The binder covers a patch on a GNAT family acetyltransferase from Erysipelothrix, made up of the target's N-terminal strand, the face of a neighbouring helix and the loop after that helix.

Target sequence: MITYKQNVDLELNDVLKLYNDAGWYAYTNNPEKLMRAIKNSMITLTAWNGNQLVGLIRAVGDQETILYIQDLLILSDRQRQGIGKTLLLTLLSLYPDVRQTVLITDNNPKLIAFYKSVPMKFIEDAQGKCFVKYRKEI

The starting design is an 87-residue minibinder: SDEIPEGLLIAVEEGNFKINPAALLAQGITLEELNEHIKSLKTLFPGVKNVKDLSEKVFEEKDVEKVTKELKKEYKKIKKKKKKKKK

Here is the predicted structure of the unmutated complex.
């Protein structure tokens, strides 16, 4: 049975296992910075199988006008069980009055279909453009 | 199954819980359907008018069994109504 938690403290090894499973080595190569980023997030929602961390979504923002969803990770052996959609819909429902809720995802048909399954759309459909600046290192 | 969806209750600080109606949305239940059934929850949550009010309620671990029992009743009703609409 999967249980869900809001803003609980996380153990380093649980976080590293989840992020390494996703191949996010840029983050796990600097574990102290990653843990500070998670701790400083506006909200973190987690999914658990017993004591095993199996999913995480986190967002930053001001709680009033903007949310940026930074991470949504599900262990690869736990995908396609509705965990990601539950985490995402839960996050969206907690901040229904926020004007902008935004994310960036890979140009991957599976991920695009996933985000289209909730009330989100491409920024171009809202007559917008997105600009990014990437730093090479985390 | 008659079991409530995973994620309908969320653990928060200090052993407290809240109701997460978004778990029902993840099962394909609409906000309109949820709002139609909210009135039957007044015995647990007096003054609740809609899904937003329900999602703001925080309760202690001691009340989880009672809250779960009433949520299970409403979930069964919603599932029954959806099966009739599919026919």

All structures and binding effects here are model predictions, not experimental measurements.

At the start, binder A11 pairs backbone to backbone with target Y4 and Q6, flanked by binder I10 and V12. Binder E6 meets the target's N-terminus, N20 and A22 face its helix, K18 hydrogen-bonds to target Q6, and K52 forms a salt bridge with target D97. Each variant changes the binder, starting from the best design so far, called the template.

## Variant 1: positions 6 and 18

E to Q at position 6, with K to S at position 18, ranks worse than the template. In the template, loop residue E6 rests against target M1 and I2 and hydrogen-bonds to the I2 backbone, while K18, on the second strand, reaches target Q6. The variant has no reliable pose, but glutamine removes a charge and serine may be too short to reach.

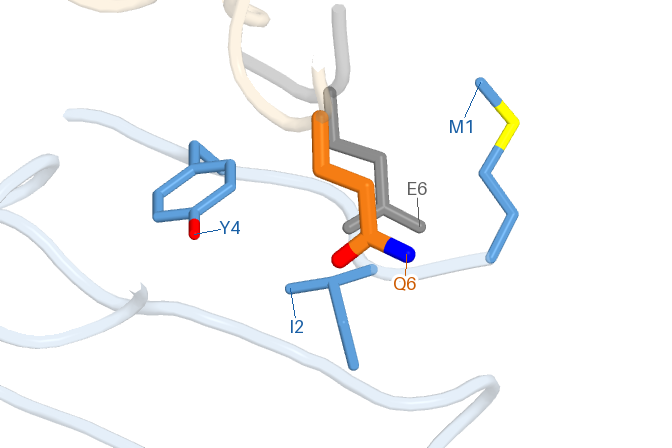
E to Q at position 6, with the old side chain in gray, the new one in orange and target M1, I2 and Y4 in blue. These views use one predicted model apiece and draw its polar contacts as dashes; the text follows the consensus of the predictions, so the two can differ.

## Variant 2: positions 6 and 10

Changing E to K at position 6 and I to V at position 10 has a negative predicted effect. Lysine reverses the loop residue's charge, and valine trims a first-strand side chain that lies against target Y4 and K5. Either could matter, as the new contacts are uncertain.

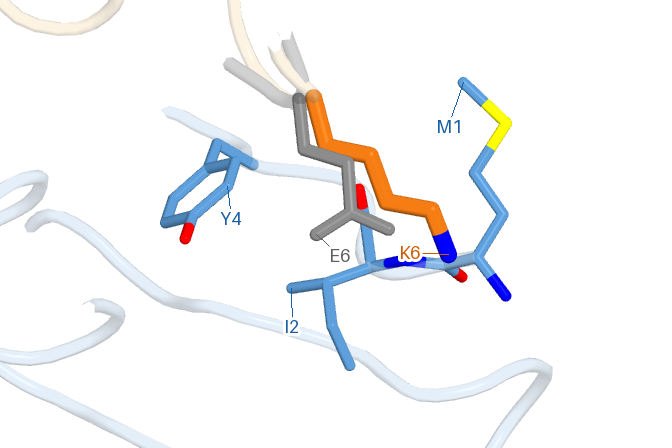
E to K at position 6, laid onto the template's pose beside target M1, I2 and Y4.

## Variant 3: positions 6 and 7

With E to M at position 6 and G to W at position 7, the design scores below the template. No dependable pose emerges. Methionine cannot hydrogen-bond as glutamate does, and tryptophan may restrict the loop where glycine only grazes target Y4.

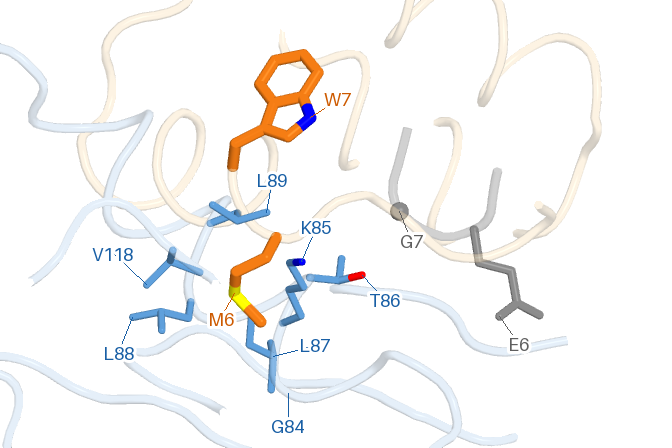
E to M at position 6 and G to W at position 7, overlaid on the template's pose, with target G84 through L89 and V118.

## Variant 4: positions 18 and 25

K to E at position 18 and L to T at position 25 are together predicted to destabilize the complex. Glutamate cannot donate lysine's hydrogen bond to target Q6. Threonine may suit the binder's first helix less than leucine, which brushes target L89. Without a trustworthy pose, both explanations are tentative.

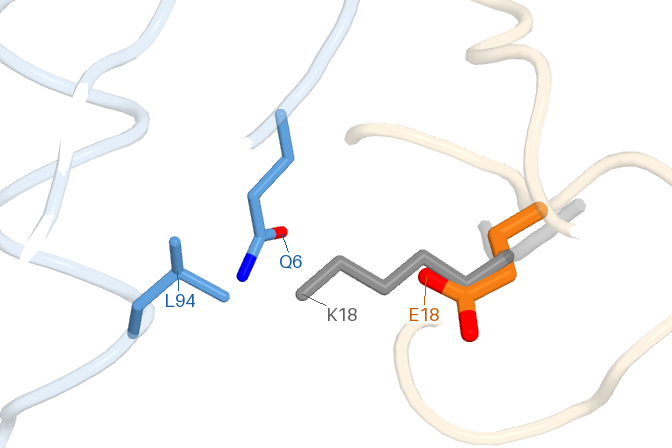
K to E at position 18, with target Q6 and L94.

## Variant 5: positions 11 and 22

This variant combines A to Q at position 11 with A to H at position 22, and it ranks worse. Its placement is uncertain. Binder A11 pairs with the target strand through its backbone, which glutamine could also do. Binder A22 sits against target L89 and T90, where a histidine ring may lack room.

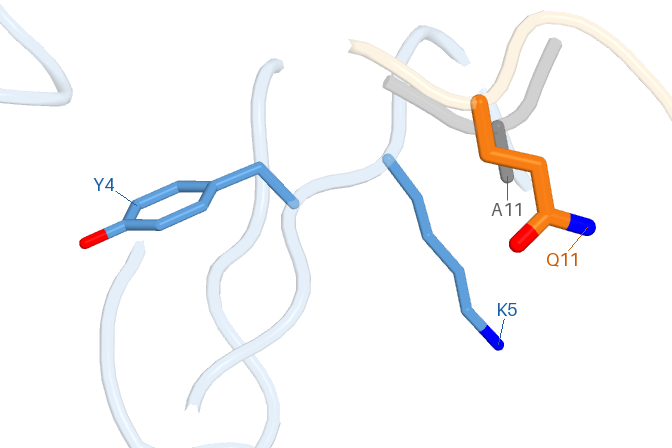
A to Q at position 11, beside target Y4 and K5.

## Variant 6: positions 11 and 26

A to R at both position 11 and position 26 gives a design predicted to bind more weakly. The template's A11 lies against target K5, so arginine there might be repelled. Its A26 only skims target T86 and L89. Neither arginine can be placed with confidence.

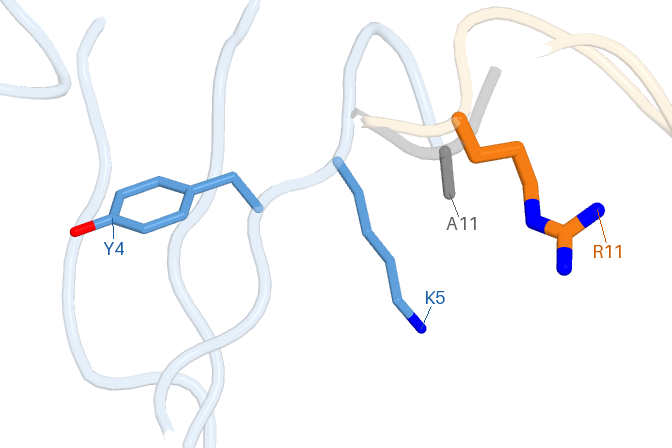
A to R at position 11, laid onto the template's pose near target Y4 and K5.

## Variant 7: positions 20 and 26

The predicted effect of N to H at position 20 plus A to Q at position 26 is negative. Binder N20, in the loop before the first helix, touches and hydrogen-bonds to target T90, whereas A26 is peripheral. Histidine may not reproduce that bond, though the pose is too uncertain to tell.

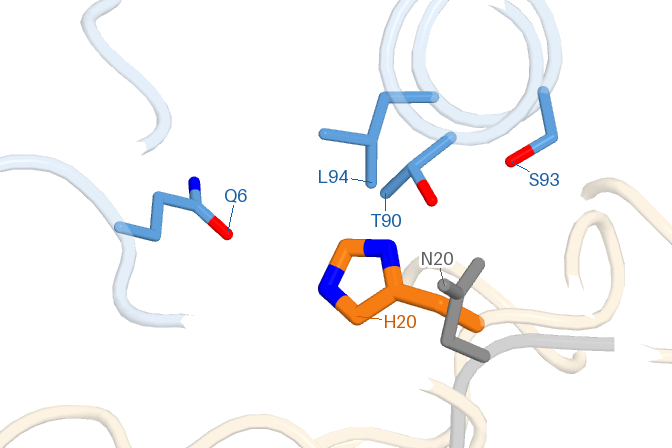
N to H at position 20, with target Q6, T90, S93 and L94.

## Variant 8: positions 6 and 22

E to F at position 6, paired with A to T at position 22, scores below the template. The phenylalanine side chain offers no hydrogen bond to target I2, and threonine adds a branch close to target L89 and T90. Both are plausible costs, with no reliable structure to check them against.

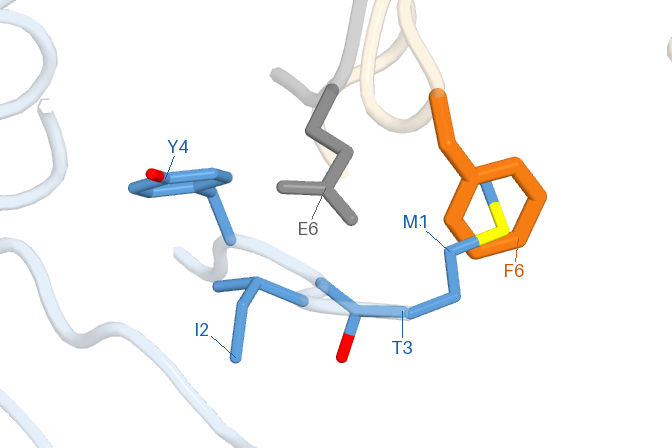
E to F at position 6, overlaid on the template's pose with target M1, I2, T3 and Y4.

## Variant 9: positions 6 and 22

Combining E to K at position 6 with A to I at position 22 ranks worse. The binding geometry is again unresolved. Isoleucine might seem a good partner for target L89, but its bulk, or the reversed charge near target M1 and I2, may outweigh any hydrophobic gain.

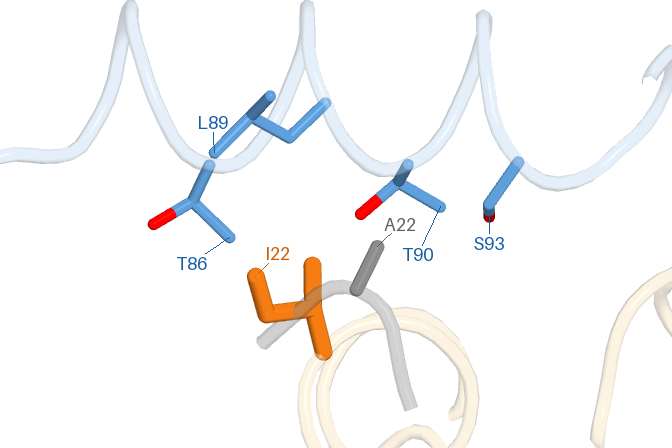
A to I at position 22, with target T86, L89, T90 and S93.

## Variant 10: position 6

E to D at position 6 ranks better than the template, which until now is the starting design. Aspartate keeps the packing against target M1 and I2 and the hydrogen bond to the I2 backbone. These unchanged contacts do not explain the gain, although a shorter side chain may hold the same carboxylate with less flexibility. D6 is carried forward.

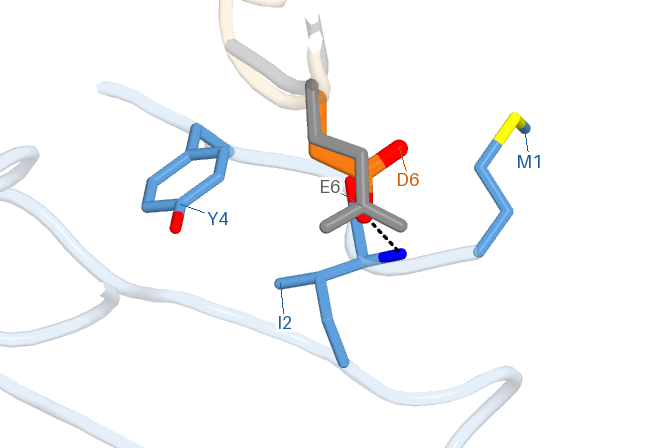
E to D at position 6, beside target M1, I2 and Y4.

## Variant 11: positions 7 and 20

G to F at position 7 with N to Q at position 20 scores far below the template. Binder G7 lightly touches target I2 and Y4, and N20 bonds to target T90, but their replacements have no credible pose. The loop may need glycine's freedom, or glutamine's extra length may misplace its amide.

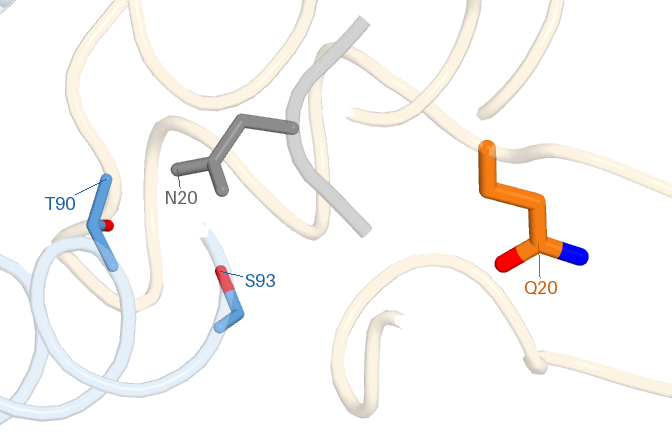
N to Q at position 20, laid onto the template's pose near target T90 and S93.

## Variant 12: positions 11 and 22

With A to E at position 11 and A to G at position 22, the design is predicted to bind far more tightly. Binder E11 keeps the backbone pairing with target Y4 and Q6. Where alanine presses against target L89 and T90, glycine only grazes them and S93, and binder I10 gains contact with target Q6.

Removing the methyl group may let the binder settle closer along the strand, and glutamate may complement target K5. Neither change is tested alone, and both enter the template.

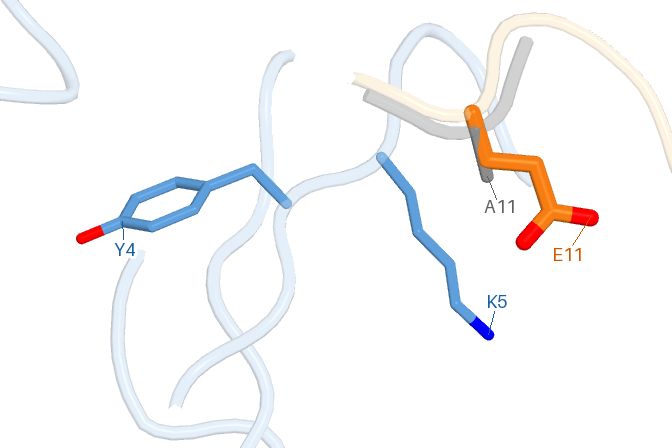
A to E at position 11, with target Y4 and K5.

## Variant 13: positions 23 and 26

A to Q at position 23 and A to Y at position 26 have a strongly negative predicted effect. Binder position 23 goes from skimming target T86 and T90 to packing and hydrogen-bonding with T86. Position 26, which in this template rests on target K85, now reaches G82 and L89 too. The added contacts do not explain the loss, though bulk on this helix face could disturb the fit elsewhere.

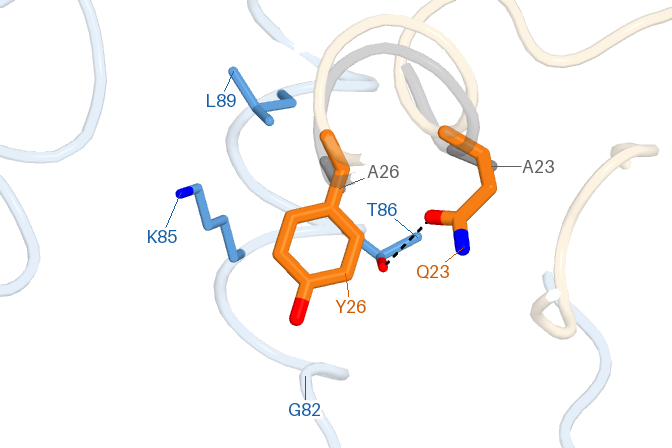
A to Y at position 26 and A to Q at position 23, with target G82, K85, T86 and L89.

## Variant 14: position 6

D to T at position 6 ranks far worse. Threonine loses the hydrogen bond to the target I2 backbone and makes only glancing contact with M1, I2 and Y4. This isolated change suggests that a carboxylate anchors the loop, consistent with the poorer paired variants carrying Q, K, M or F here.

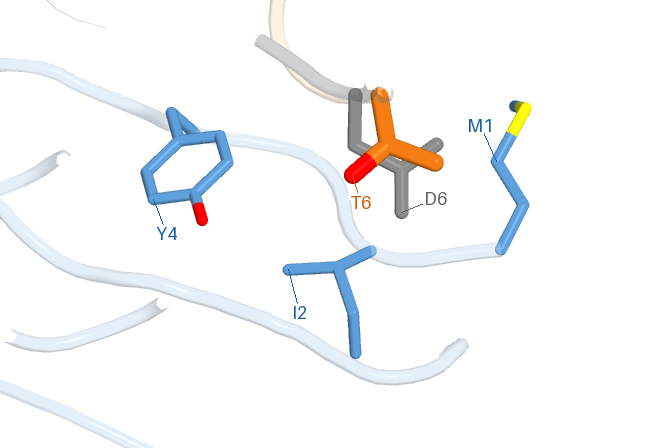
D to T at position 6, beside target M1, I2 and Y4.

## Variant 15: positions 52 and 70

K to R at position 52, together with E to A at position 70, is predicted to stabilize the complex. In the template, K52 on the fourth helix lies against target P96 and no longer shows its starting salt bridge. Arginine restores that bridge to target D97, perhaps helped by its long reach and broad charged group. Binder position 70 has no steady target contact before or after, but an indirect contribution remains possible. Both changes are kept.

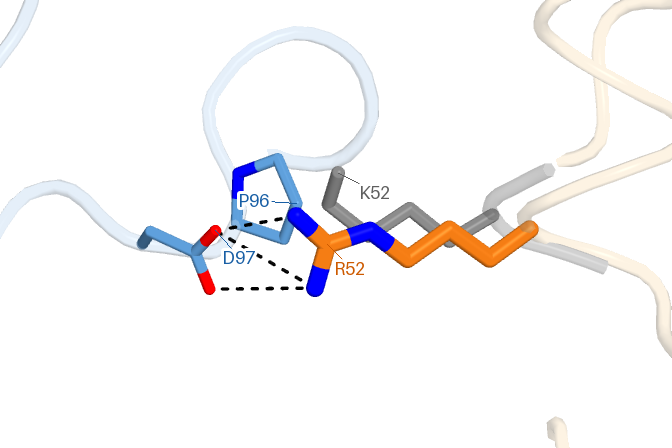
K to R at position 52, with target P96 and D97.

## Variant 16: positions 10 and 53

I to L at position 10 with D to E at position 53 scores above the template. Leucine retains the contacts with target Y4, K5 and Q6 and adds L45, T90 and L94. Branching farther from the backbone may let it fill the largely hydrophobic space between the target's sheet and helix. Binder position 53 has no lasting target contact in either form, though its effect is not separated. Both changes are carried forward.

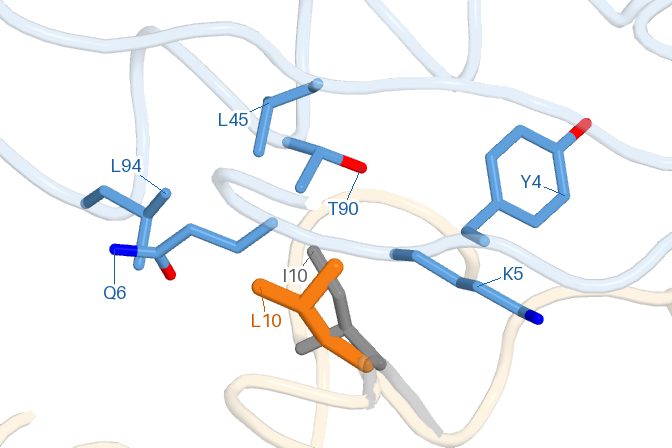
I to L at position 10, with target Y4, K5, Q6, L45, T90 and L94.

## Final design

Variant 16 is the best overall and ranks far better than the start, carrying D6, L10, E11, G22, R52, E53 and A70.

Final sequence: SDEIPDGLLLEVEEGNFKINPGALLAQGITLEELNEHIKSLKTLFPGVKNVRELSEKVFEEKDVEKVTKALKKEYKKIKKKKKKKKK

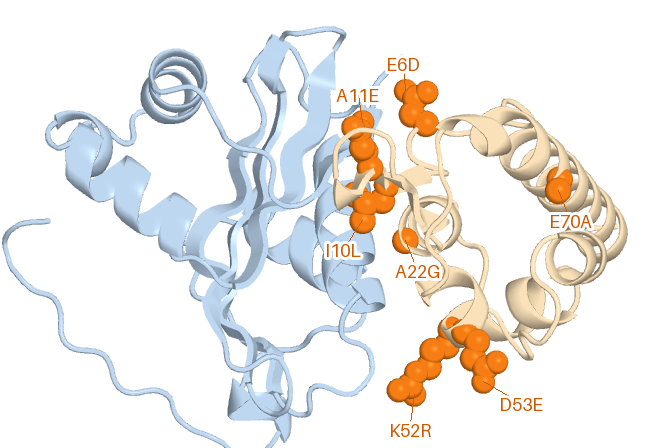
The final complex, with the target in pale blue, the binder in pale orange and side chains that differ from the start as orange spheres.

## What the target wants

The predictions favor a binder strand that pairs with target Y4 and Q6 through the backbone of position 11, where glutamate is accommodated. Hydrophobic side chains flank it, with leucine at 10 reaching target L45 and L94 and valine at 12 against target Q6. Around this core they favor a short acid at binder position 6 for the target I2 backbone, asparagine at 20 for target T90, and arginine at 52 for target D97. On the binder's first helix, L25 covers target L89, and small residues appear preferable at 22, 23 and 26.

The predictions argue against losing the acid at position 6, enlarging those small helix residues, or replacing binder G7, K18 or N20. Only the preference at position 6 rests on single changes, and the others are inferred from paired changes and modelled contacts.